# Mutating a minibinder against a colicin D C-terminal domain-containing protein

The target was a colicin D C-terminal domain-containing protein from Pseudomonadota.

Target sequence: MGLAGGINLYAYAPNPILWTDPLGLSACGVNFNKSQIQKKFKHAEDFGISGSANKQNFEAFEQAMKNHIELPTTVNISGTYRWKQDVIHYFDPKTGLNVMADKSGNFISGWKLSERQIADLVELGNVF

Starting minibinder: DTIRDSLNLVFEVIRLFAADNKGNALPLADRIEAQLPVLEAKIRERSRQVREFERAGRAGSPDGRRAQREHNAFRPLHRLLSTARAALIEFAAQ

In silico complex, binder last:
């Protein structure tokens, strides 16, 4: 596996736990940029936030996604988004909800995955 | 197949919690518990195959890429089911 795909530390890991999120332990959390929250607010209802796109509901959406990432049922999955971007998927099998961040910890998006999207995530490591 | 069976269990977990179906939580947890050793055996088998393809210089071949994809699928599936089993047991106890 070596340096193929630019991730040589993941090529051969004897412990699955260490293999799944060696970079995530150093990130301290996901950065929820305000403009990205507003751009992705169309997904807020999946996280229990209903109502208009306003400051209060943007903050509630951000907090709901922060809470999601911290749930004991949320599993971190290293993968890709649209076959291009390397991301960490924060997926909860209890709800089907997923939140994505890039390798620098910047929030990308989040929504409730369809069964096909869950299968793609598991089988391919990719969400479209 | 093992991936499809395991994915179906994940889908059942999601539906069970959406329906607030405590009565079926422990039976589903038992089915998940039975699946975990199957996944563990597949993980060990695919890890060995991936190493064999790498040593042969065939990791990029169609068979080598398939072995890698299957290996990559089994690990997150095992974690998802392990996590879900624990959540089901807690749910049943509430």
């Amino acid at each position: 596996m070596g340096l193929a795909g630019g991730i040589n530390l993941y090529a051969y890991a004897p412990n699955p736990i260490l293999w799944t999120d060696p970079l995530g332990l150093s990130a301290c959390g996901v950065n929820f940029n305000k403009s990205q929250i507003q751009k992705k607010f169309k997904h807020a209802e999946d996280f229990g936030i209903s109502g208009s796109a306003n400051k209060q509901n943007f903050e509630a959406f951000e907090q709901a996604m922060k809470n999601h990432i911290e749930l004991p049922t949320t599993v971190n999955i290293s993968g890709t988004y649209r076959w291009k971007q390397d991301v960490i998927h924060y997926f909860d099998p209890k709800t089907g909800l997923n939140v994505m961040a890039d390798k620098s910890g910047n929030f990308i998006s989040g929504w409730k995955l369809s069964e096909r999207q869950i299968a793609d995530l598991v089988e391919l490591g990719n969400v479209f | 197949d093992t991936i499809r069976d395991s994915l179906n269990l994940v889908f059942e977990v999601i539906r069970l919690f959406a329906a607030d179906n405590k009565g079926n939580a422990l039976p589903l947890a038992d089915r998940i518990e039975a699946q975990l050793p199957v996944l563990e055996a597949k993980i060990r088998e695919r890890s060995r195959q991936v190493r064999e393809f790498e040593r042969a210089g065939r990791a990029g071949s169609p068979d080598g890429r398939r072995a890698q994809r299957e290996h990559n699928a089994f690990r997150p599936l095992h974690r998802l089911l392990s996590t879900a089993r624990a959540a089901l047991i807690e749910f049943a106890a509430q």

All structures and changes in binding described here came from computation, not measurement.

## A18S

The first mutation added a hydroxyl to Ala18, a residue in the binder's first helix with no consistent target contact. The variant scored far below its parent, the starting design, and could not be placed reliably on the target. The contacts did not explain why.

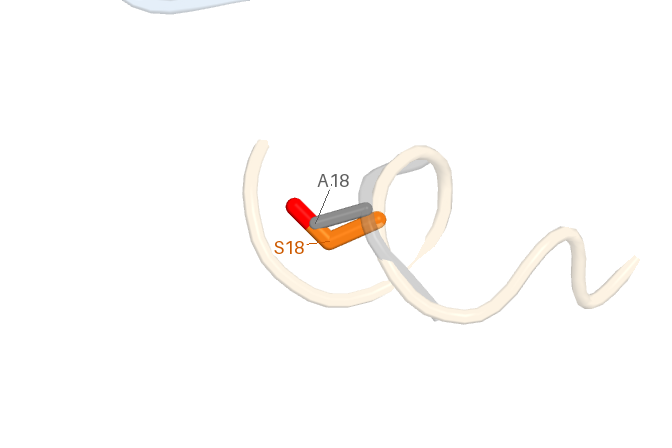
A18S, with the old side chain in gray and the new in orange; target residues, blue in these close-ups, are too distant to appear here. The close-ups each come from a single predicted structure, whose polar contacts are dashed; the discussion ignores those that don't recur across predictions.

## R69E

In binder helix 3, Arg69 only grazed the target's Glu123 and Leu124. Swapping it for glutamate was predicted to be very harmful. No dependable binding arrangement emerged, perhaps because the new negative charge repelled Glu123.

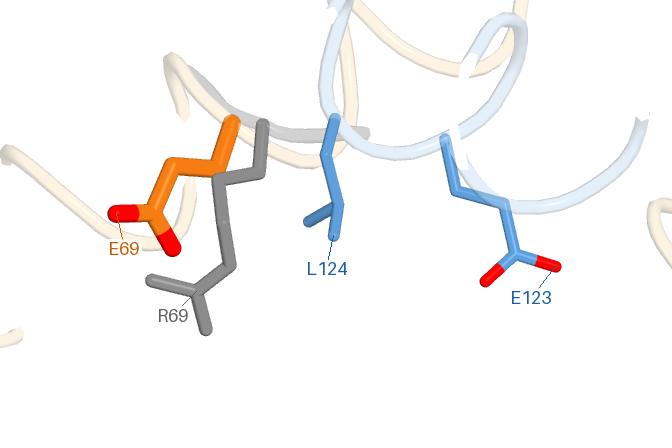
R69E beside target residues Glu123 and Leu124.

## P76W

Pro76, also in helix 3, rested against the target's Ile77. With tryptophan there, the modelled interaction got much weaker, and the binder's position became uncertain. The large, rigid indole ring may have been too much for the available space.

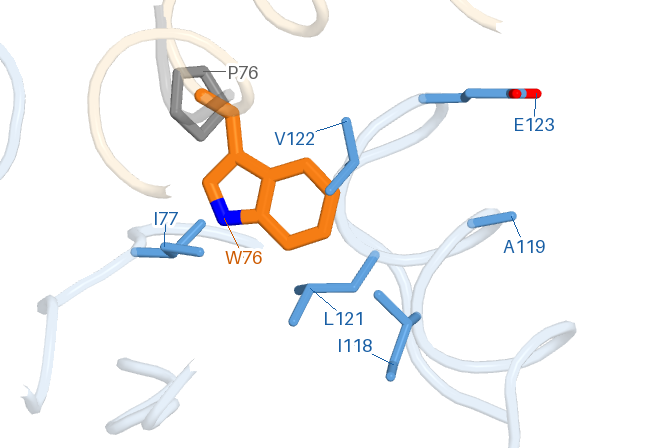
P76W with target residues including Ile77, Leu121 and Val122.

## F17E

This mutation put glutamate in place of Phe17, which lay against the target's Lys94 from binder helix 1. It was predicted to be strongly deleterious, leaving no well-defined complex. Although glutamate can pair with lysine, a ring covering the lysine's hydrocarbon stem was probably worth more than an exposed charge pair.

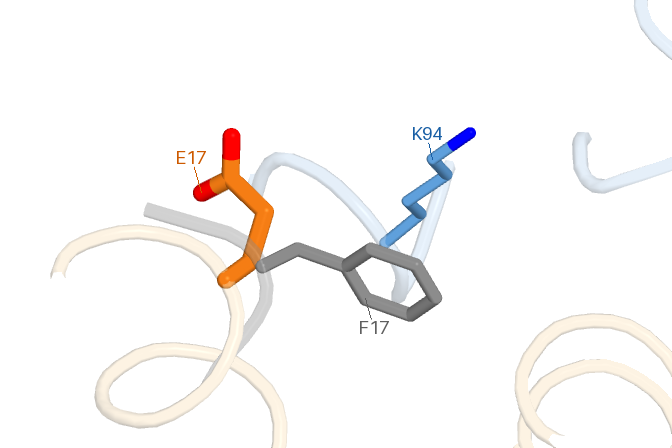
F17E next to the target's Lys94.

## I14F

Ile14 in helix 1 nestled against a target stretch formed by Pro93, Thr95 and Gly96. The phenylalanine variant was predicted to bind far more weakly than the parent. Its contacts were unreliable, but a plausible reading is that this surface fitted isoleucine and could not accommodate a longer, flat side chain.

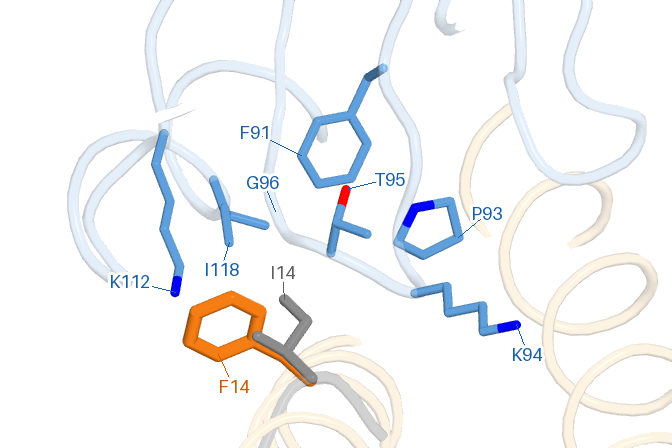
I14F among target residues including Phe91, Pro93, Thr95 and Gly96.

## L7Y

Tyrosine replaced Leu7, a helix 1 residue that met Ala119, Val122 and Glu123 on a target helix. The variant scored well below the parent and lacked a convincing bound structure. Closely fitted helices may have left little room for a bulky ring with a polar tip.

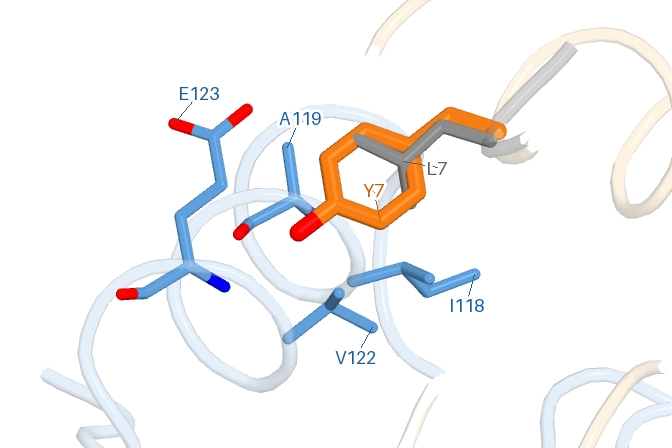
L7Y with the target's Ile118, Ala119, Val122 and Glu123.

## R15I

Arg15 in helix 1 formed a salt bridge with the target's Glu115. Changing it to isoleucine greatly weakened the modelled interaction. The binder's placement was uncertain, and the likely cost was the charge pair, which a short hydrocarbon side chain cannot supply.

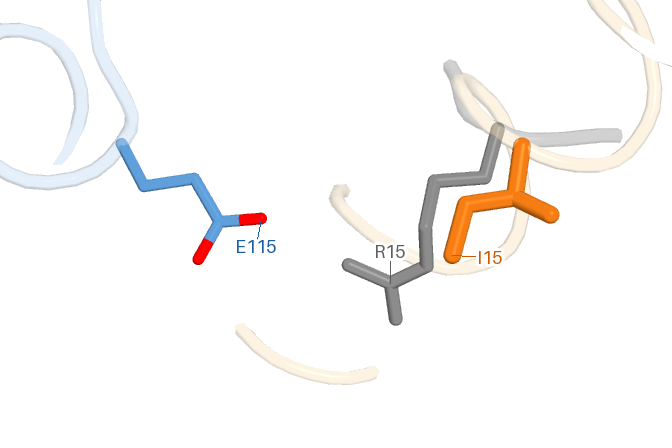
R15I and the target's Glu115.

## R51Y

Arg51, in binder helix 2, had no lasting contact with the target and was mutated to tyrosine. The change was predicted to be highly deleterious. It gave no trustworthy complex, and no direct contact accounted for the loss.

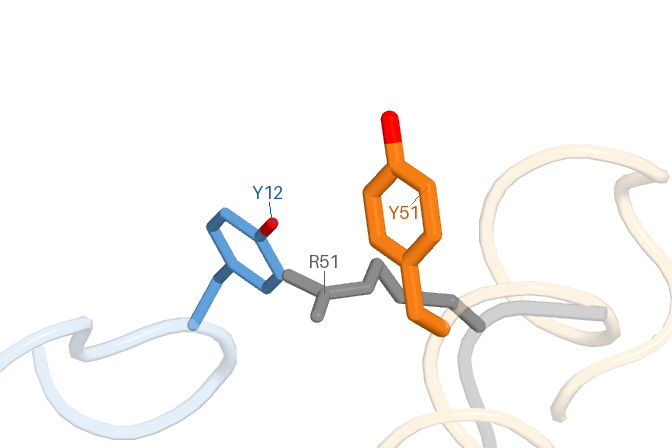
R51Y with the target's Tyr12.

## I3T

Near the start of helix 1, Ile3 leaned on the target's Glu123. Threonine in its place was predicted to be strongly beneficial, and this variant became the parent.

Thr3 still touched Glu123, but the binder shifted, and its Pro76 lost contact with the target's Ile77. A smaller, polar side chain may have suited the charged neighbour better, though the contacts alone did not explain so large a gain.

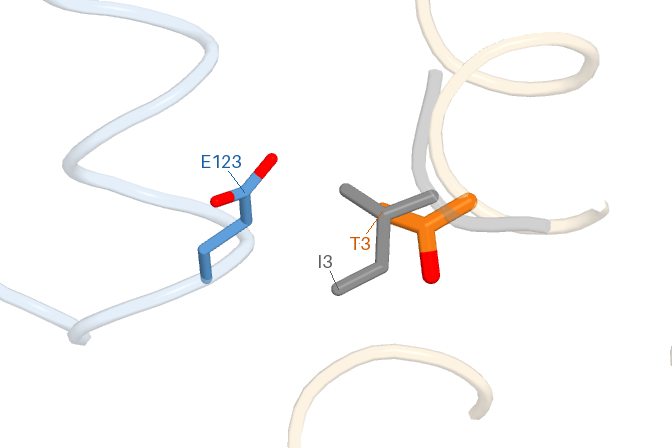
I3T beside the target's Glu123.

## R79K

In the new parent, Arg79 of helix 3 lay against the target's Trp19 and Val75. Lysine was substituted, keeping the positive charge. This variant scored far below the I3T parent, with no clear binding position. Charge alone was apparently insufficient, and arginine's reach or flat guanidinium group may have mattered.

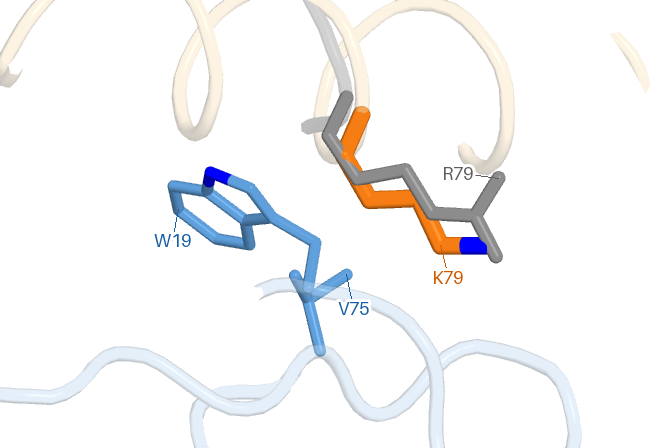
R79K with target residues Trp19 and Val75.

## S6G

Ser6 in helix 1, which made no regular target contact, became glycine. The modelled interaction got much weaker. Gly6 made no regular contact either, although binder residues Ala73 and Arg75 picked up contacts with the target's Glu123 and Trp19, respectively. Glycine's flexibility may have destabilized the helix, outweighing any benefit from those additions.

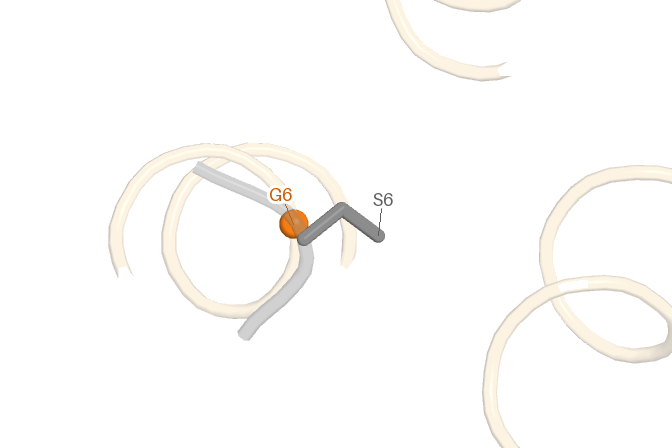
S6G, with no target residue near enough to show.

## L7Y with I3T

Tyrosine was tried at position 7 again, now in the parent carrying Thr3, where Leu7 touched the target's Ile118, Ala119, Val122 and Glu123. The variant was predicted to bind much more weakly and could not be positioned with confidence. The same result in two backgrounds suggested that tyrosine fitted this patch poorly.

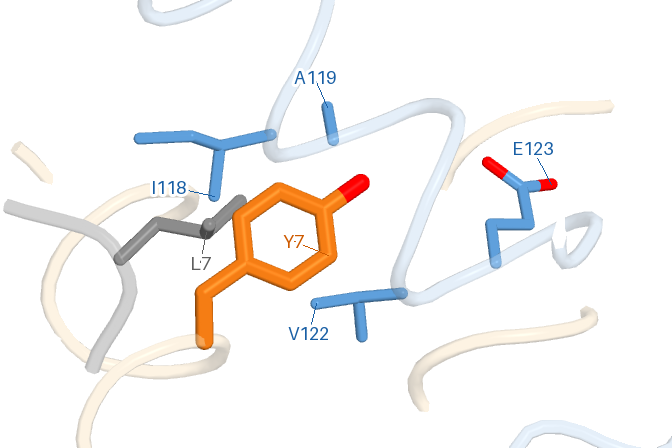
L7Y in the I3T background, with the target's Ile118, Ala119, Val122 and Glu123.

## R75I

Isoleucine replaced Arg75, a helix 3 residue without a persistent partner on the target. The mutation was predicted to be very harmful, and the bound arrangement was left unresolved. The contacts offered no explanation, though losing a helix-friendly charged residue could have affected the binder itself.

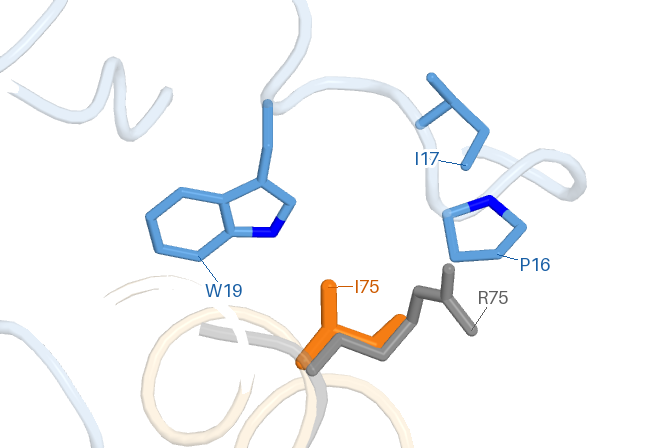
R75I with target residues Pro16, Ile17 and Trp19.

## Q68K

Gln68 in helix 3 also lacked a stable target contact. Introducing lysine produced a variant that scored far below the parent. The binder shifted, yet Lys68 found no consistent partner, so the cause remained unclear.

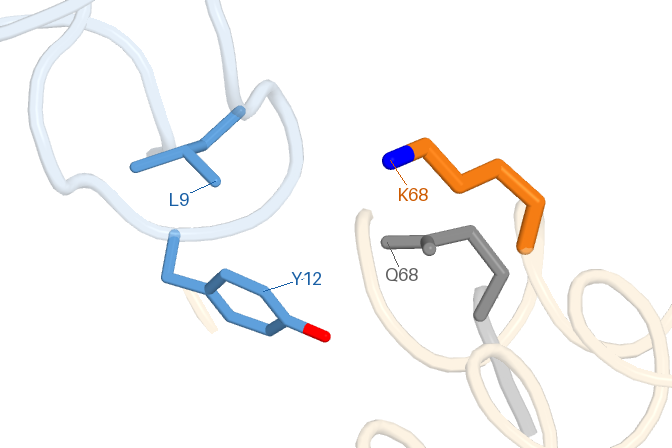
Q68K with the target's Leu9 and Tyr12.

## P76I

In the I3T parent, Pro76 of helix 3 only brushed the target's Val122. With isoleucine there, the variant was predicted to bind more tightly, and it became the parent, carrying both mutations.

The binder moved, and Ile76 settled among the target's Trp19, Pro22, Leu23, Ile77 and Val122. The binder's Asn72 also gained contacts with Trp19 and Pro22, including a hydrogen bond to the Trp19 backbone. Isoleucine probably filled this hydrophobic patch well. Removing proline may have helped the helix too, but the tryptophan result in the earlier background suggested that the replacement's size and shape mattered.

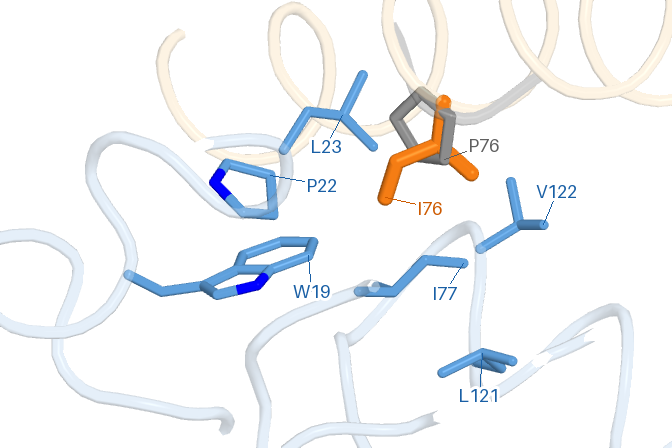
P76I amid the target's Trp19, Pro22, Leu23, Ile77, Leu121 and Val122.

## R65I

Arg65 in helix 3, which touched the target's Pro16, was changed to isoleucine. The mutation was predicted to be roughly neutral and was not kept. Ile65 had no sustained target contact, suggesting that the contact with Pro16 contributed little.

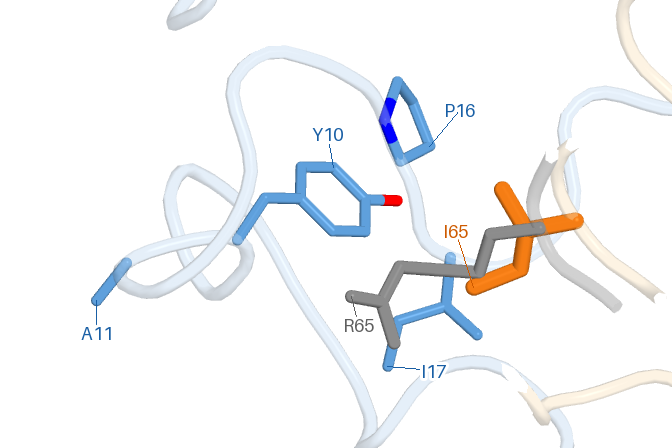
R65I with target residues Tyr10, Ala11, Pro16 and Ile17.

## The final design: I3T and P76I

The best design combined I3T and P76I. It scored far above the starting design, and its interface was predicted with confidence.

Final sequence: DTTRDSLNLVFEVIRLFAADNKGNALPLADRIEAQLPVLEAKIRERSRQVREFERAGRAGSPDGRRAQREHNAFRILHRLLSTARAALIEFAAQ

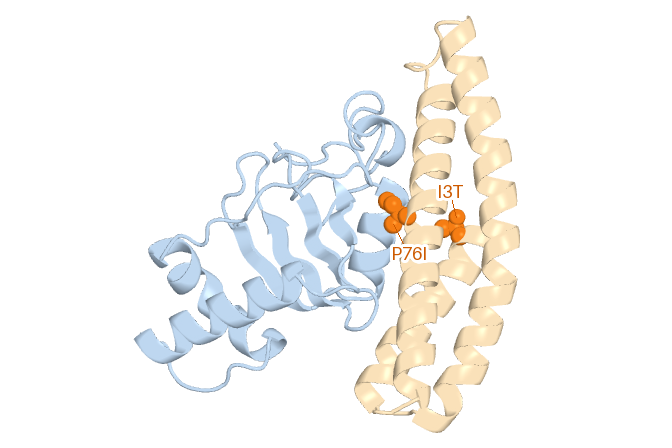
The final complex, with the target in pale blue, the binder in pale orange and the side chains from I3T and P76I as orange spheres.

## What this target wants from a binder

The predictions favored an interface carried by binder helices 1 and 3. On helix 1, they preferred medium-sized aliphatic side chains: Leu7 against the target's Ala119 and Val122, and Ile14 against its Thr95 and Gly96. They also favored aromatic Phe17 on the target's Lys94, positive Arg15 opposite its Glu115, and small, polar Thr3 beside its Glu123.

On helix 3, the preference was for a branched hydrophobic residue, Ile76, in the target patch around Trp19, Leu23 and Ile77, and for arginine over lysine at position 79, beside the target's Val75. Binder residues Phe11, Leu77 and Leu80 added hydrophobic contacts, Asn72 a hydrogen bond and Arg4 a salt bridge to the target's Glu123, but none of these was varied.

The predictions argued against the aromatic replacements tried at binder positions 7, 14 and 76, glutamate at 17 or 69, and loss of the charge at 15. They also called for caution where a residue had no consistent target contact, since the mutations tried at positions 6, 18, 51, 68 and 75 all made the modelled interaction much weaker.